The site on this bacterial (2Fe-2S)-binding protein posed a problem of mixed chemistry. Leucine, methionine and aromatic side chains lay among charged residues and backbone groups, many of them in loops, so a binder had to cover nonpolar surface while offering partners to the polar groups it shielded from water.

The target sequence was: MPLLDVEGFGTIDADDGTRLVNAVRATGADIGHRCGGQAKCTTCRVTFSEGEPGPMTRAEYDKLAQTNALGDYRLACQIRVDRPMTVTPLMLAEEMGWDNPGPEPAADVEPEAQWHEREALASEE

The starting binder, a nanobody, was: QVQLVETGGGLVQPGGSLRLSCTASGFSISRYRLTWYRQAPGKQRELVAVILPGIDEINYTDSVRGRFTISRDNTKNMVYLQMNSLKPEDTAVYYCNVNGYSSWGQGTQVTVSS

Residues were numbered sequentially along each chain, not by an antibody scheme. Every structure and outcome described here was computed rather than measured. Each trial made one or more swaps in the parent, the best design up to that point.

## Trial 1

The swaps R33K, T35S and L52A were made together. Binder R33, in CDR1, had formed a salt bridge with target E95, hydrogen-bonded to the P89 backbone and lain against L90 and L92. Binder T35 had grazed target E95, and L52, in CDR2, had touched target M91. The predicted effect was negative. The variant could not be placed reliably, and no single swap could be blamed.

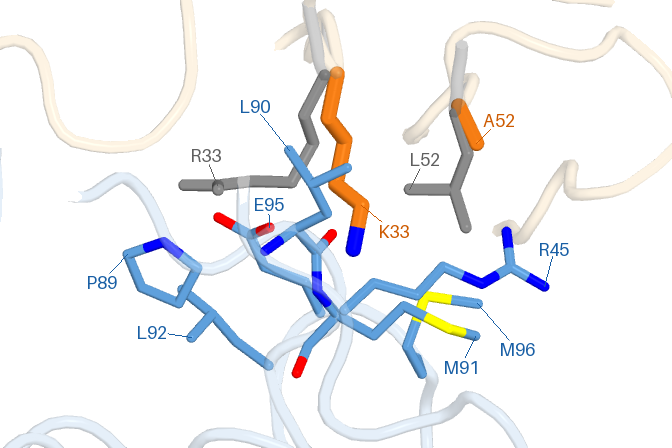
R33K and L52A overlaid on the parent's pose near target P89, M91 and E95, with old side chains gray, new ones orange and target residues blue. In every panel, a dashed line is a polar contact in that particular model; the discussion ignores those that don't recur across predictions.

## Trial 2

I55V in CDR2 and G100Q in CDR3 replaced residues without lasting target contacts. Predicted affinity increased, and this variant became the parent. V55 remained disengaged, while Q100 brushed target G8, F9, L92 and E95. The glutamine's reach may have helped, although the swaps were not separated.

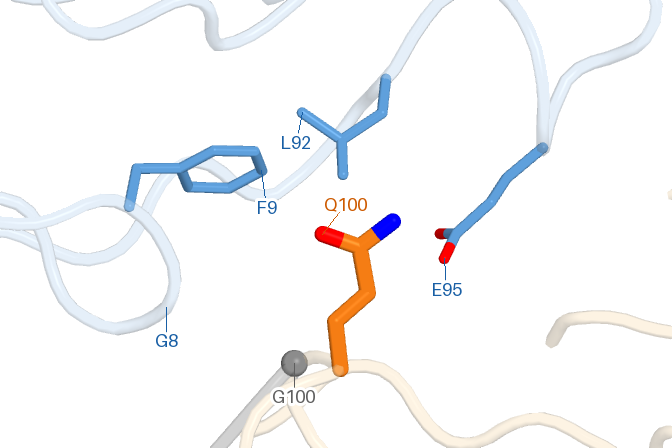
G100Q with target G8, F9, L92 and E95.

## Trial 3

G54F replaced a CDR2 glycine that had no persistent target contact. The calculation strongly favored it, and it was carried forward. The new ring rested against target T47, D72, Y73 and L90, probably burying nonpolar surface that glycine had left uncovered.

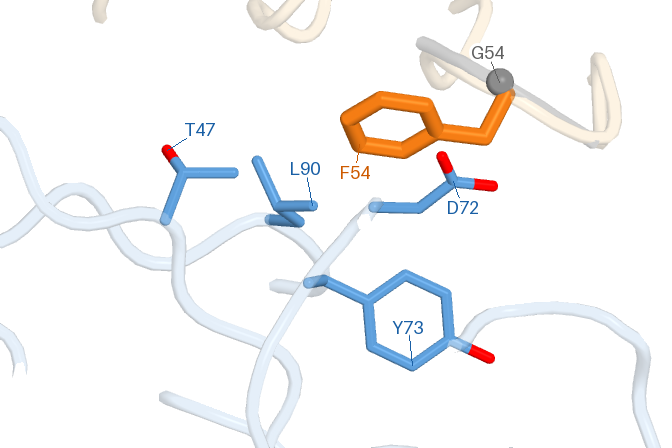
G54F with target T47, D72, Y73 and L90.

## Trial 4

R33I put a branched hydrocarbon in place of the arginine that engaged target P89, L90, L92 and E95. Predicted affinity decreased sharply. No dependable binding geometry emerged, plausibly because isoleucine could supply neither the salt bridge nor the hydrogen bond.

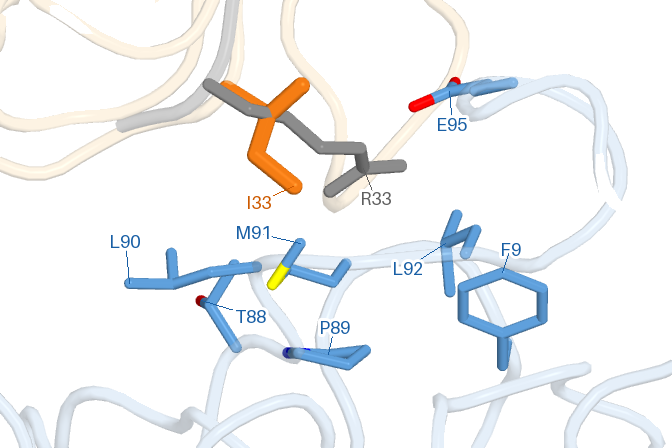
R33I overlaid on the parent's pose near target P89, L90, L92 and E95.

## Trial 5

Y32K exchanged a CDR1 tyrosine that leaned on target T88. Predicted binding was essentially unchanged, so the parent stayed. Lysine found no stable partner, suggesting that the tyrosine's contact had contributed little.

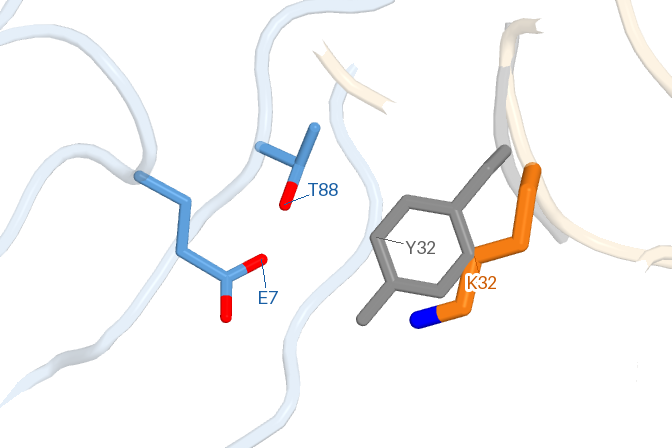
Y32K with target E7 and T88.

## Trial 6

Y32K, R33I and T35K altered the tyrosine on target T88, the arginine spanning target P89 and E95, and the threonine skimming E95. The predicted effect was strongly negative. The complex could not be modelled with confidence, as with R33I alone, so losing the arginine was probably sufficient cause.

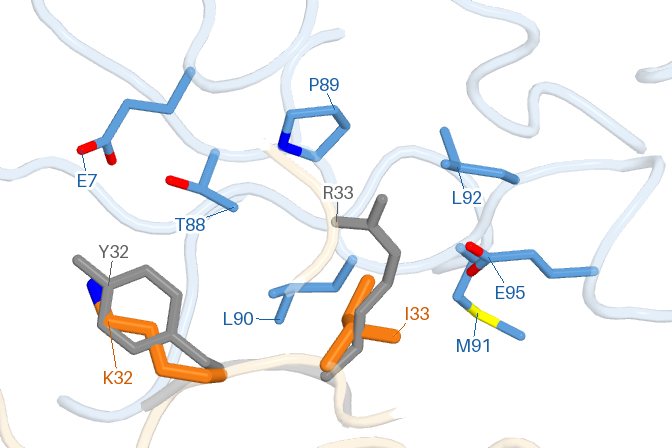
R33I and Y32K overlaid on the parent's pose near target T88, P89 and E95.

## Trial 7

Y32K and T35K were next combined with Y101S. The old residues had respectively touched target T88, grazed E95, and lain against G8 and F9. The combination was predicted to improve binding, and all three swaps entered the parent.

K35 now packed against target E95 and formed a salt bridge with it. K32 and S101 made no lasting contacts, but binder N99 settled onto target T88, and binder Q100 onto target G8 and F9. A second positive charge at the glutamate was a plausible benefit, though it could not be separated from the CDR3 rearrangement.

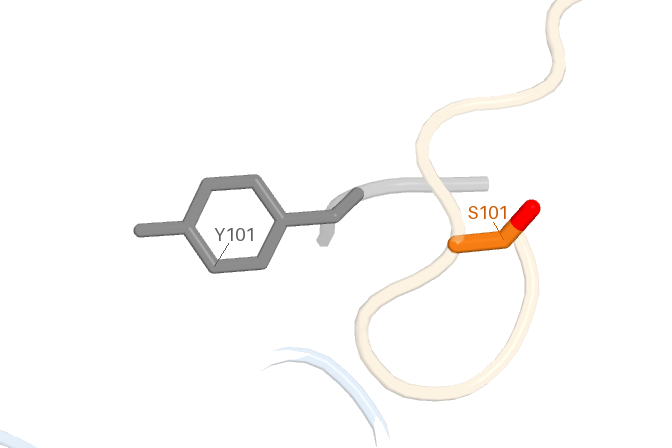
Y101S, with the old binder overlaid on the new pose and no target residue close enough to draw.

## Trial 8

K35R kept the charge of the lysine paired with target E95 but changed its shape. It was strongly disfavored by the calculation. Arginine retained the salt bridge without the packing, and binder R33 lost contact with target L92. The broader guanidinium group may have fitted poorly beside R33.

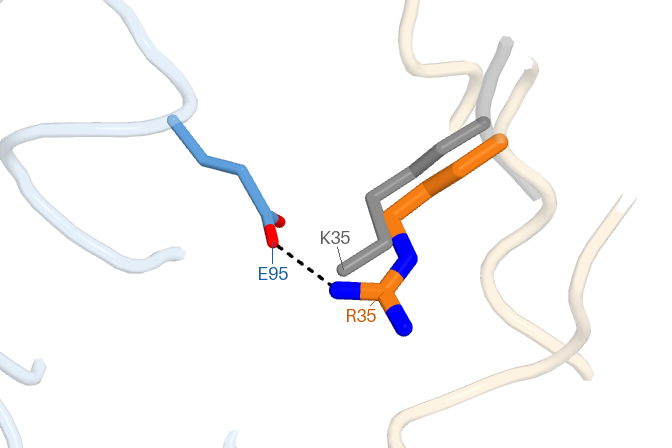
K35R with target E95.

## Trial 9

F54L substituted leucine for the ring covering target T47, D72, Y73 and L90. A large decrease in predicted affinity followed. Leucine reached only D72 and Y73, and binder N99 left target T88. Hydrophobicity alone seemed insufficient without the ring's length and flat face.

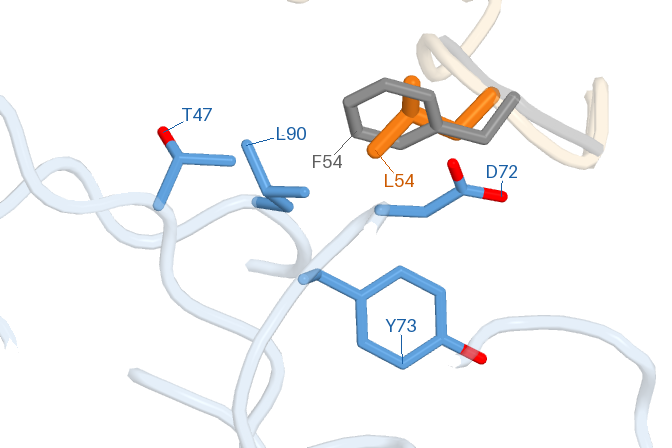
F54L with target T47, D72, Y73 and L90.

## Trial 10

R31T and K35T replaced an arginine hydrogen-bonded to the target D72 backbone and the lysine on target E95. The pair was predicted to impair binding. T31 only skimmed target T47 and L90, and T35 only skimmed E95. Binder Q100 gained contact with target L92 and a hydrogen bond to E95, apparently too little to compensate.

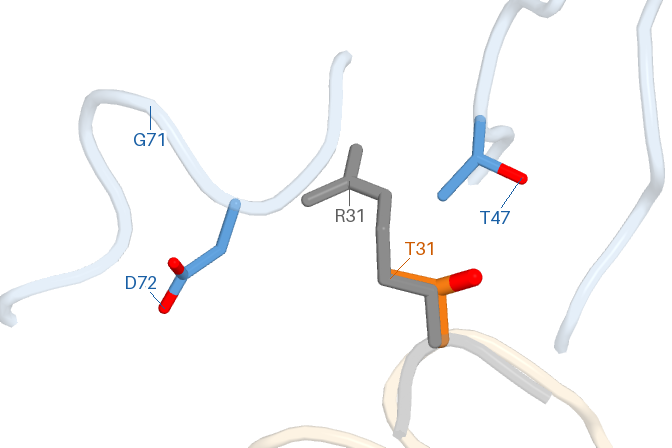
R31T with target T47, G71 and D72.

## Trial 11

R31F changed only the arginine bonded to the target D72 backbone. The calculation disfavored it. Phenylalanine made no sustained contact, which suggested that the arginine's hydrogen bond, or its charge near an acidic residue, had been useful.

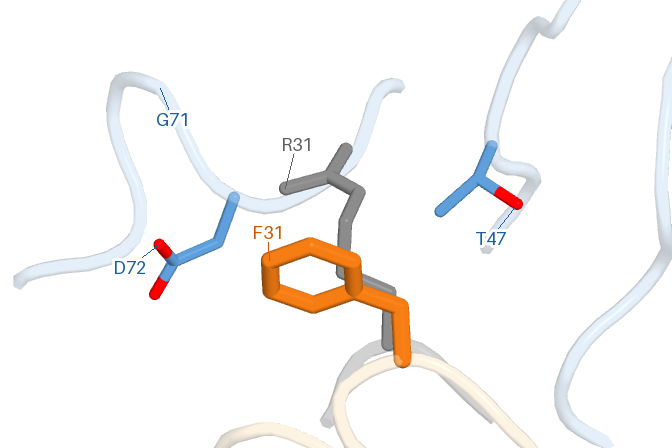
R31F with target T47, G71 and D72.

## Trial 12

L52G, F54H and Q100R changed the leucine on target M91, the ring on the target patch around Y73, and the glutamine on target G8 and F9. Predicted affinity decreased.

G52 lost its contact, and H54 hydrogen-bonded to target D72 and kept Y73 but relinquished T47 and L90. R100 added a hydrogen bond to the target G8 backbone, while binder K32 and D56 formed salt bridges with target E7 and R45, respectively. These polar gains apparently failed to offset lost packing, which extended to binder K35 and N99.

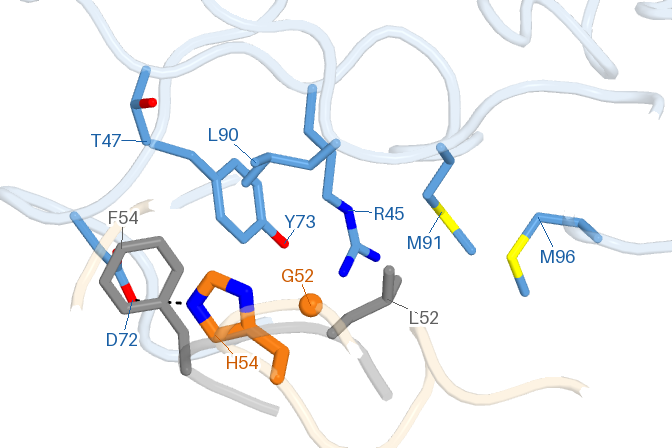
F54H and L52G with target T47, D72, Y73, L90 and M91.

## Trial 13

P53W, F54Y and N99H enlarged residues that touched target L90, the Y73 patch and T88, respectively. Together they were predicted to impair binding severely. No trustworthy pose was obtained; crowding in CDR2 was possible, but there were no contacts to confirm it.

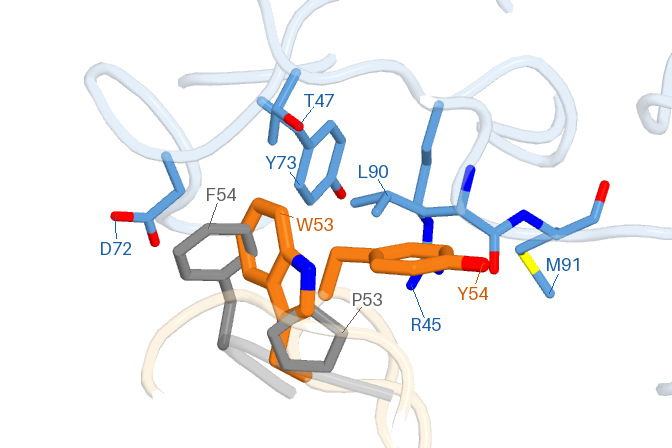
F54Y and P53W overlaid on the parent's pose near target T47, D72, Y73 and L90.

## Trial 14

L52I and F54W, at the contacts with target M91 and the Y73 patch, accompanied N59G. Binder N59 had touched target M96 and hydrogen-bonded to the backbone of E95 and M96. The predicted effect was negative and large.

The binder shifted: I52 moved to target E95, W54 touched only target L90 and bonded to its backbone, and G59 had no stable partner. Binder Y37 and L47 engaged target E94, while binder R31 and P53 lost their former interactions. The larger ring, the missing asparagine or both may have displaced the interface.

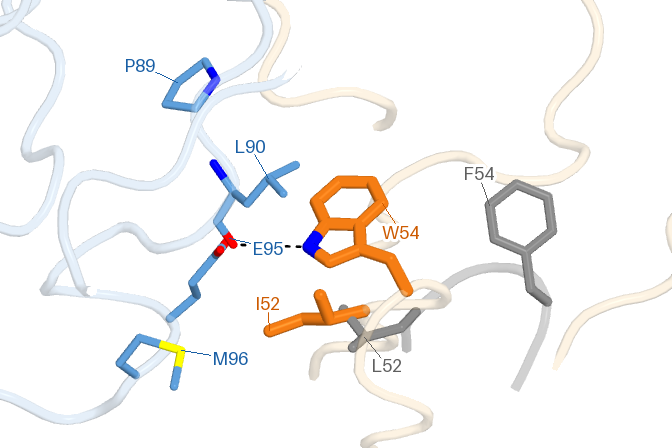
F54W and L52I near target L90, E95 and M96, with the old binder overlaid on the new pose.

## Trial 15

R33H shortened the side chain that held the target P89 backbone, L92 and E95. It was disfavored by the calculation. Histidine merely brushed target T88, P89, L90 and E95, although binder N99 and Q100 picked up target E7. Being short and mostly neutral, it probably could not replace the salt bridge.

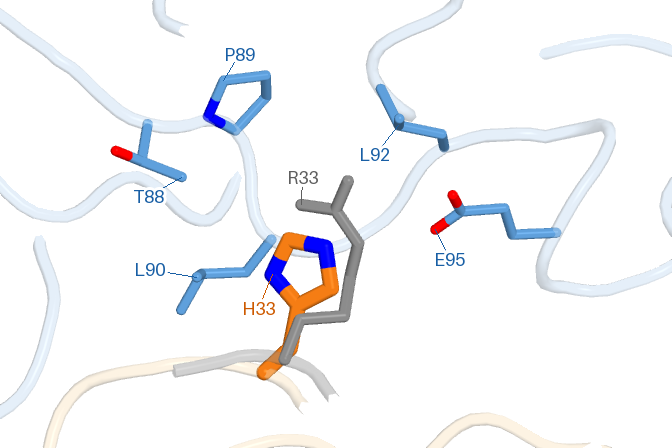
R33H with target T88, P89, L90, L92 and E95.

## Trial 16

N99Q lengthened the CDR3 amide resting on target T88. The predicted effect was neutral, and the parent was retained. Q99 hydrogen-bonded to target E7 instead, and binder Q100 to target E95, while binder R33 lost target L92. Gains and losses seemed to cancel.

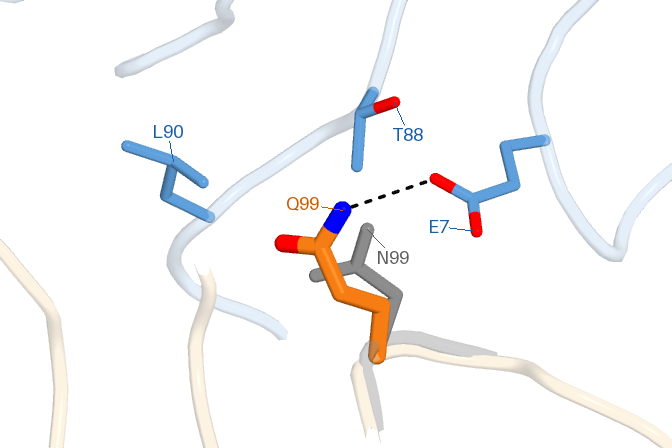
N99Q with target E7, T88 and L90.

## Trial 17

R31E and R33N replaced the arginine at the target D72 backbone and the one at target P89, L92 and E95. Predicted affinity decreased. E31 found no lasting partner, whereas N33 touched target L90 and hydrogen-bonded to its backbone, and binder N99 engaged target E7. Removing positive charge near acidic residues probably outweighed these gains.

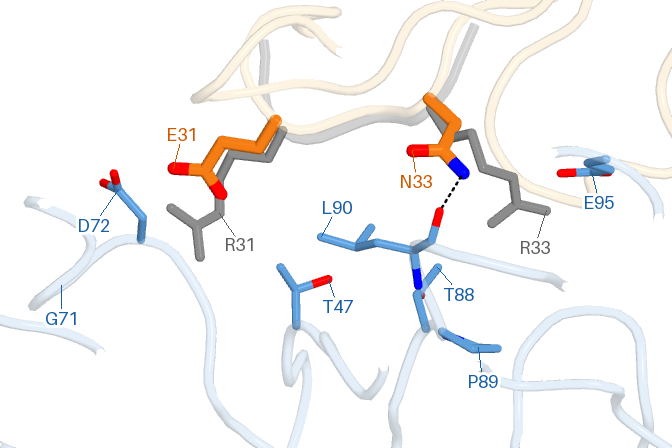
R33N and R31E with target D72, P89, L90 and E95.

## The resulting design

The best design came from trial 7 and carried Y32K, T35K, G54F, I55V, G100Q and Y101S. Its predicted binding was far better than that of the starting nanobody, and its interface was modelled with confidence.

Its sequence was: QVQLVETGGGLVQPGGSLRLSCTASGFSISRKRLKWYRQAPGKQRELVAVILPFVDEINYTDSVRGRFTISRDNTKNMVYLQMNSLKPEDTAVYYCNVNQSSSWGQGTQVTVSS

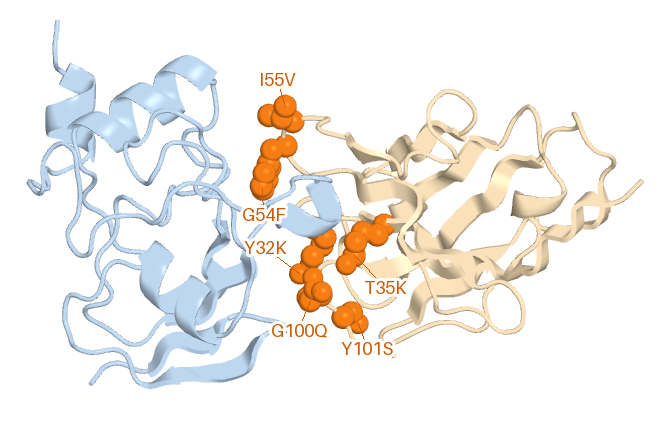
The final complex, with the target pale blue, the binder pale orange and side chains differing from the start as orange spheres.

The predictions favored a binder with two main anchors. One was positive charge at target E95, supplied by arginine at position 33, which also reached the target P89 backbone, and lysine at 35. The other was phenylalanine at 54, spanning target T47, D72, Y73 and L90. Arginine at 31 supported them through the target D72 backbone.

Around these, nonpolar binder L52 and P53 covered target M91 and L90, binder N59 bonded to the target helix backbone, and binder Q100 lay on target G8 and F9, though none was tested alone. Positions 32 and 99 tolerated the single swaps tried.

The calculation disfavored shorter residues at 33, arginine at 35, phenylalanine at 31 and leucine at 54, as well as the combinations that put other rings at 54. Preserving charge or hydrophobicity was not enough: the favored side chains also had the length and shape to pack against their partners.